# Side-chain mutations in a minibinder against an Hsp90 ATPase activator homologue domain

A strand proline, two residues along from a glycine, marks this site on the Activator of Hsp90 ATPase homologue 1/2-like C-terminal domain-containing protein. A 90-residue minibinder faces it mainly through its third and fourth helices. All structures and binding outcomes here come from computational prediction, not measurement.

Target sequence: MSKPEFVYVTYIATTPEKLWEALTSNEFAKRYWFGTELHSDWRVGSPFALVTDGITTDVGQILESDPPRRLSYTFQHVLKDEFRNEQPTKVVFAIEQHGNSVKLTLTHERFEGAGRLLDAVSNGWPAILSGLKSLLETGTALAIPRSALGKGG

Starting binder: MKLFTPEEIEALRRAAKRVKVFRDPDGKEVTADEFIELLKNAEPNSSDFYYLVAALWIKNGKSAGFNDDDPDVKELKRIIREKILKLQSQ

A model of the two together, with the target as the first chain:
């Protein structure tokens, strides 16, 4: 049985190198990911973690790291709540230069099925990535209420 | 399955002793020795395993007064990466 996925595509007025930095920098992530700290050394096989207010909420490991074109890692919610999953999902960022802009494609795949986790990331990723676009294009991320990010946000 | 050798566990324990507070997967405060025992006994690829690995990595990398040049931290990161890569290849 094929597993559901979420795909988000956006174009950002930036360079591939600047987008890569924003995707792999804790300092940038705090701004566009609503105060979330992004922890990894981004080497294949290294851990990856999201930390909010000192609490580790999501973990994974780096699967691919080919700057500035492709980054992928596993993704697993580890809080003991309705979003906790035992089987990791996979996040893929593909970066392609298109003229003076870059095309960013986010694919989040390997969900066990349609459910609250898939719904949550389907609401969360557009907010996160719209904030990333705003940050890179204007210097200012977005102020989106946590309620708009789904119940795990 | 025994993912870590005894020597690897001792190396992880040396790095872990620099951390003031660990929390187990249920949020309970535990000592460094208790934390390493939890990791040693966790089922590989389980949610608890990945929480413990990530927490160990983050806590050692963010401890006040320590940096990436610390030999015990470097060894901890090498061991963890090696084991994750091994699990990914299975």
């Amino acid at each position: 049985m094929s597993k559901p996925e979420f795909v988000y595509v956006t174009y950002i007025a930036t360079t591939p190198e600047k987008l890569w930095e924003a995707l792999t920098s804790n300092e940038f992530a705090k701004r566009y990911w609503f105060g979330t700290e992004l922890h990894s050394d981004w080497r294949v096989g290294s851990p990856f973690a999201l930390v909010t207010d000192g609490i580790t909420t999501d973990v994974g490991q780096i699967l691919e790291s080919d700057p500035p074109r492709r980054l992928s890692y596993t993704f697993q919610h580890v809080l003991k709540d309705e979003f906790r999953n035992e089987q990791p999902t996979k996040v893929v960022f593909a970066i392609e230069q298109h003229g003076n802009s870059v095309k960013l494609t986010l694919t989040h795949e390997r969900f066990e099925g349609a459910g609250r986790l898939l719904d949550a990331v389907s609401n969360g990723w557009p907010a996160i990535l719209s904030g990333l676009k705003s940050l890179l294009e204007t210097g200012t991320a977005l102020a989106i209420p946590r309620s708009a990010l789904g119940k795990g946000g | 399955m025994k993912l870590f050798t005894p020597e690897e566990i001792e190396a992880l324990r040396r790095a872990a002793k620099r951390v003031k507070v660990f929390r187990d997967p249920d949020g309970k405060e535990v000592t460094a020795d208790e934390f390493i025992e939890l990791l040693k006994n966790a089922e590989p690829n389980s949610s608890d395993f990945y929480y413990l690995v990530a927490a160990l990595w983050i806590k050692n990398g963010k401890s006040a007064g320590f940096n990436d040049d610390d030999p015990d931290v470097k060894e901890l990161k090498r061991i963890i990466r090696e084991k994750i890569l091994k699990l990914q290849s299975q």

Mutations are always in the binder, and target residues are labelled as such. Each trial is compared with the baseline, the best design up to that point.

## Glutamate in place of Asp48, aspartate in place of Ile84

This pair appears, in the model, to impair binding severely. In the baseline, Asp48 on helix 3 forms a salt bridge with target Arg84, while Ile84 on helix 4 rests against target Gly45, Pro47 and Gln61. The variant cannot be placed reliably. Glutamate preserves the charge, so burying aspartate against a largely nonpolar patch is the likelier cause.

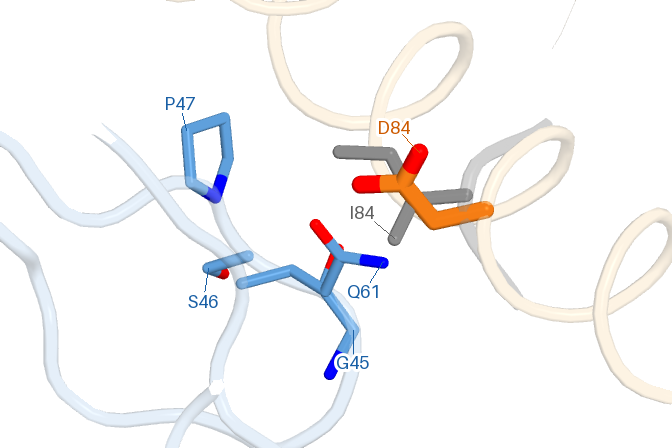
Aspartate (orange) in place of Ile84 (gray), overlaid on the earlier pose beside target Gly45, Pro47 and Gln61 (blue). Only one of the repeated predictions is pictured each time, with dashes for its possible hydrogen bonds; the discussion ignores those that don't recur across predictions.

## Asparagine in place of Asp48, leucine in place of Ile58

This binder is predicted to bind about as avidly as the baseline. Neutral Asn48 gives up the salt bridge to target Arg84, and Leu58 on helix 3 keeps target His39 but loses Ala49. Both lost contacts seem dispensable, and the baseline stays.

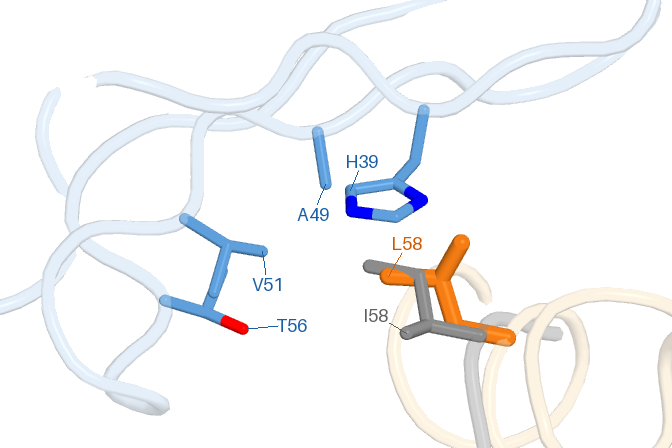
Leucine in place of Ile58, near target His39 and Ala49.

## Asparagine in place of Asp26, leucine in place of Ile84

With these installed, the design is expected to be a superior binder, and it becomes the baseline. Loop residue 26 loses its salt bridge to target Lys80. Leu84 leaves target Gly45, retains Pro47 and makes a backbone hydrogen bond with Gln61, which binder Tyr50 releases. Leucine may fit this patch better, although neither mutation is tested alone.

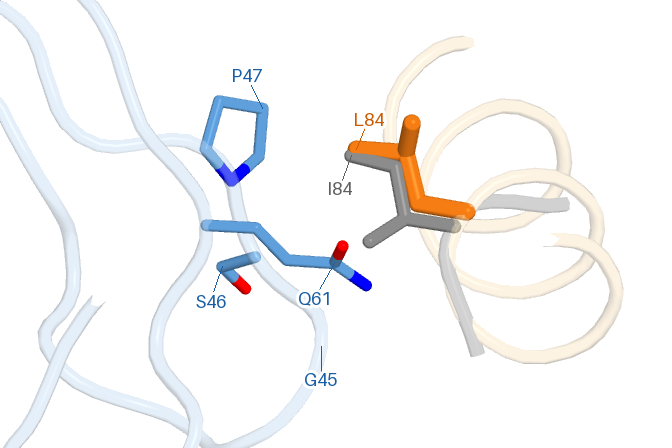
Leucine in place of Ile84, near target Gly45, Pro47 and Gln61.

## Alanine in place of Asp48, glutamate in place of Tyr51

The modelled complex seems about as tightly bound, so neither mutation is kept. Ala48 forfeits salt bridges to target Lys80 and Arg84. On the same helix, Glu51 loses the tyrosine's contact with target Thr56, keeps Val78 and pairs with Arg84. The relocated negative charge may compensate.

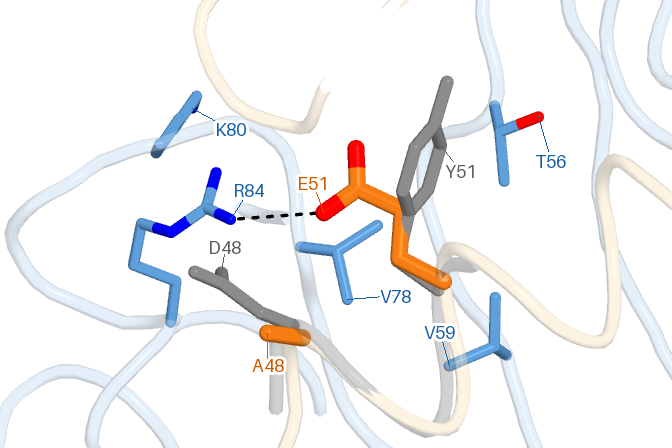
Glutamate in place of Tyr51 and alanine in place of Asp48, near target Val78, Lys80 and Arg84.

## Asparagine in place of Pro25, leucine in place of Ala54

These mutations appear to impair predicted binding greatly, leaving no dependable pose. Loop residue Pro25 only grazes target Lys80, whereas Ala54 on helix 3 sits against target Val59. Leucine may be too bulky there, though losing proline could also loosen the loop.

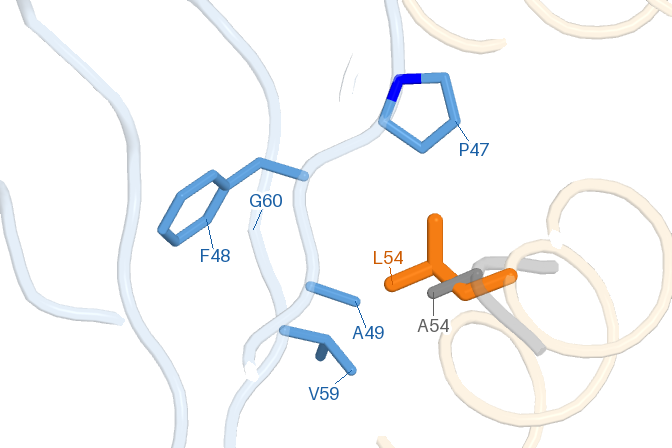
Leucine in place of Ala54, near target Pro47, Ala49 and Val59.

## Glutamine in place of Arg81, alanine in place of Leu85

This binder should, by prediction, bind far less avidly. Despite the nearby like charge, Arg81 on helix 4 lies against target Arg43 and hydrogen-bonds to Ser46 and the Val44 backbone. Gln81 bonds to target Asp41 and Ser46 but abandons Arg43 and Val44. Ala85 no longer covers target Val44 and Gly45. The shorter side chains probably leave this loop underpacked.

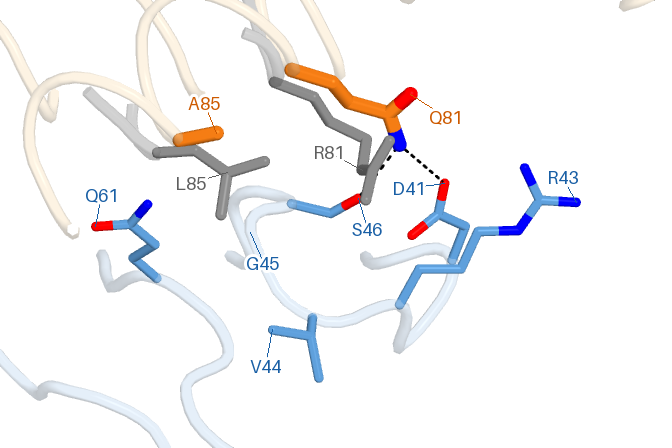
Glutamine in place of Arg81 and alanine in place of Leu85, near target Arg43, Val44 and Gly45.

## Glutamine in place of Asn26, methionine in place of Ala54

With this pair, the design is predicted to be a much inferior binder. Gln26 loses a marginal contact with target Lys80. Met54 reaches beyond target Val59 to Pro47, Phe48 and Ala49, but binder Tyr51 loses target Val78 and Ile58 loses Ala49. As with leucine, the added bulk may push helix 3 away.

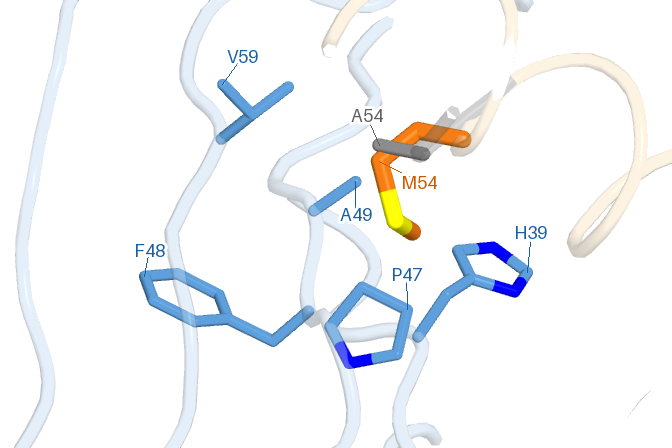
Methionine in place of Ala54, near target Pro47, Phe48, Ala49 and Val59.

## Methionine in place of Ala64, aspartate in place of Arg81

The computed complex seems far more loosely bound and has no reliable arrangement. Ala64 on helix 3 has no lasting target contact to lose. Aspartate could in principle attract target Arg43, but it probably lacks the reach for arginine's packing and hydrogen bonds.

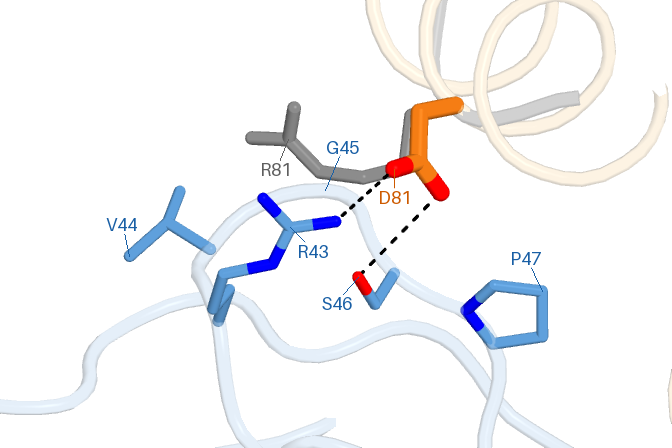
Aspartate in place of Arg81, near target Arg43, Val44 and Ser46.

## Methionine in place of Tyr50, valine in place of Ile58

These mutations appear to improve predicted binding, and both enter the baseline. Met50 on helix 3, like the tyrosine, only brushes the target around Val59 and Gln76. Val58 keeps target His39 and exchanges Ala49 for Val51. Its smaller side chain may let the helix settle against the strands.

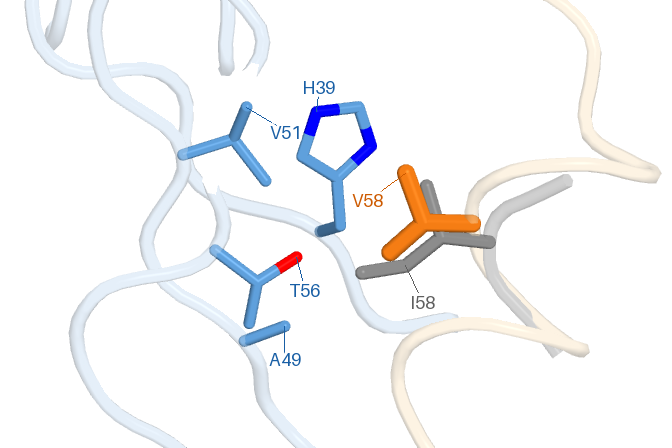
Valine in place of Ile58, near target His39, Ala49 and Val51.

## Isoleucine in place of Leu85, phenylalanine in place of Gln88

This binder is expected to bind much less avidly. Ile85 holds target Gly45 but loses Val44, and Phe88, near the end of helix 4, holds target Gln61 but loses Leu63. Both side chains are hydrophobic, which suggests that shape matters more here than oiliness.

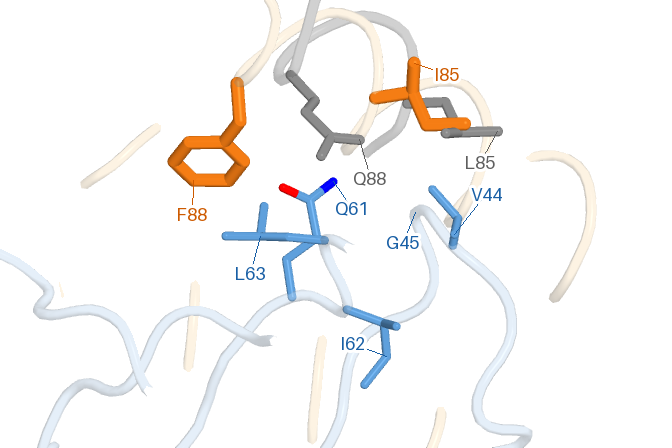
Isoleucine in place of Leu85 and phenylalanine in place of Gln88, near target Val44, Gln61 and Leu63.

## Isoleucine in place of Val58, leucine in place of Gln88

With these installed, the model predicts an inferior binder. Ile58 shifts from target Val51 back to Ala49, and binder Met50 gains target Val59. Leu88 preserves the contacts with target Gln61 and Leu63. Either the larger residue 58 or the loss of glutamine's polar amide could be responsible.

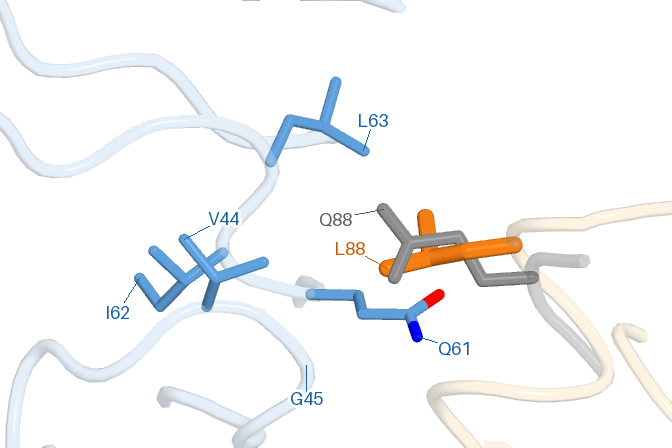
Leucine in place of Gln88, near target Gln61 and Leu63.

## Alanine in place of Ser47 and of Ser63

The modelled complex seems more tightly bound, and both alanines join the baseline. Ala47 gives up packing against target Gln76 and a hydrogen bond to Arg84, while Ala63 loses a faint contact with target His39. Elsewhere, binder Lys62 regains its starting salt bridge to target Glu37, and Phe66 meets His39. Alanine favors helices, so the benefit may come indirectly from a steadier helix 3.

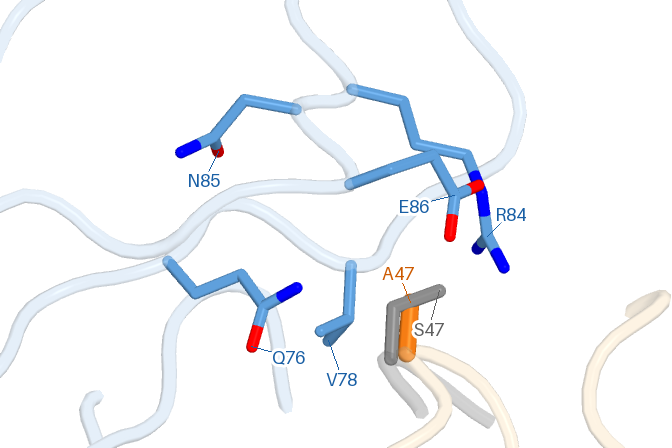
Alanine in place of Ser47, near target Gln76 and Arg84.

## Glutamate in place of Asn26, phenylalanine in place of Trp57

This pair appears to impair binding in the prediction. Glu26 turns a hydrogen bond with target Lys80 into a salt bridge, and Phe57 on helix 3 still touches target Asp41, Ser46 and Pro47. Binder Arg81 trades the target Val44 backbone for Asp41 and Ser46, while Val58 loses target Val51 and Phe66 loses His39. The smaller ring may seat the helix differently.

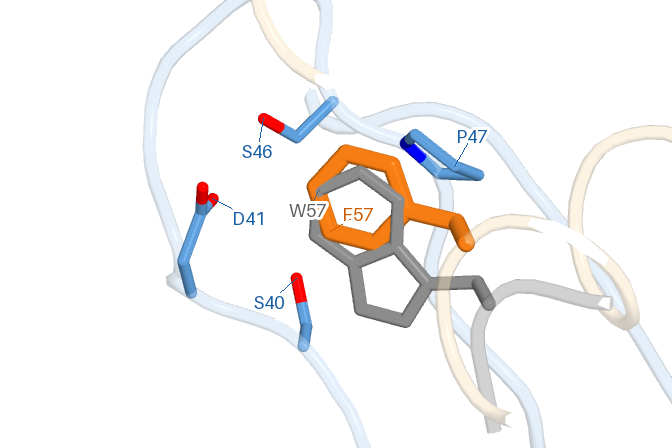
Phenylalanine in place of Trp57, near target Asp41, Ser46 and Pro47.

## Lysine in place of Arg81, phenylalanine in place of Leu85

This binder is predicted to bind far less avidly. Lys81 retains target Gly45 but loses Arg43 and the Val44 backbone bond. Phe85 still covers target Val44 and Gly45, yet binder Val58 and Gln88 lose target Val51 and Gln61, respectively. Positive charge alone seems no substitute for arginine's guanidinium group, although the bulky ring may share the blame.

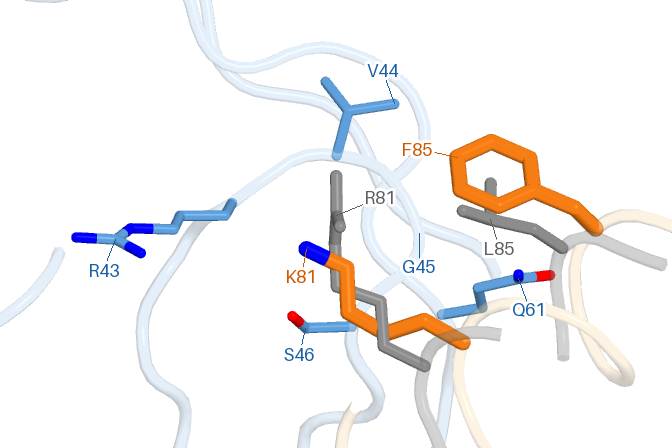
Lysine in place of Arg81 and phenylalanine in place of Leu85, near target Arg43, Val44 and Gly45.

## Tyrosine in place of Pro25, isoleucine in place of Val58

With this pair, the design is expected to be an inferior binder. Tyr25, like proline, scarcely reaches target Lys80, and Ile58 loses target Val51. Binder Asn26 and Lys62 also lose their partners, target Lys80 and Glu37. This second setback with isoleucine points toward valine, though neither trial isolates it.

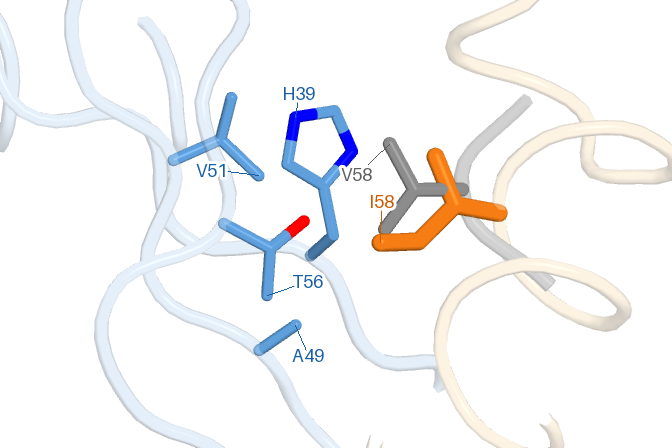
Isoleucine in place of Val58, near target His39 and Val51.

## What the target wants from a binder

The best design carries Asn26, Ala47, Met50, Val58, Ala63 and Leu84. It has a confidently modelled interface and is predicted to bind far better than the starting design.

Final binder: MKLFTPEEIEALRRAAKRVKVFRDPNGKEVTADEFIELLKNAEPNSADFMYLVAALWVKNGKAAGFNDDDPDVKELKRIIREKLLKLQSQ

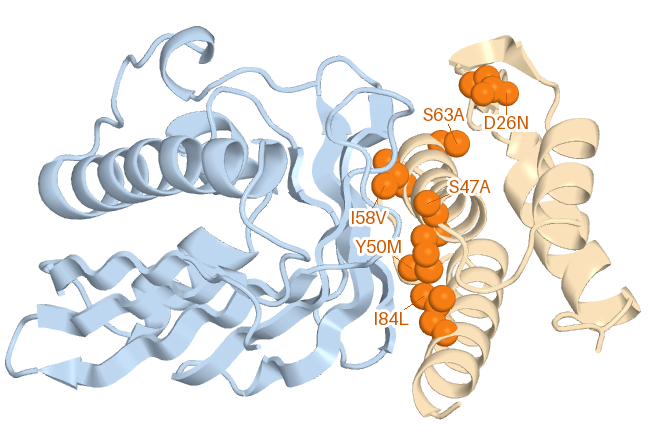
The final complex, with the target pale blue, the binder pale orange and side chains that differ from the start as orange spheres.

Because mutations come in pairs, individual preferences remain inferences. On helix 3, the predictions favor a large aromatic, Trp57, over target Pro47, a small Ala54 against target Val59, and a compact Val58 beside target His39 and Val51. Alanines suit positions 47 and 63, with Lys62 reaching target Glu37.

On helix 4, they favor Arg81 along the target's Arg43–Val44 loop, Leu84 on target Pro47 and Gln61, Leu85 over target Val44 and Gly45, and Gln88 against target Gln61 and Leu63.

Salt bridges from binder positions 26 and 48 seem optional. The predictions argue against bulk at 54, negative charge at 84, and replacing Arg81 or Leu85, even with chemically similar residues.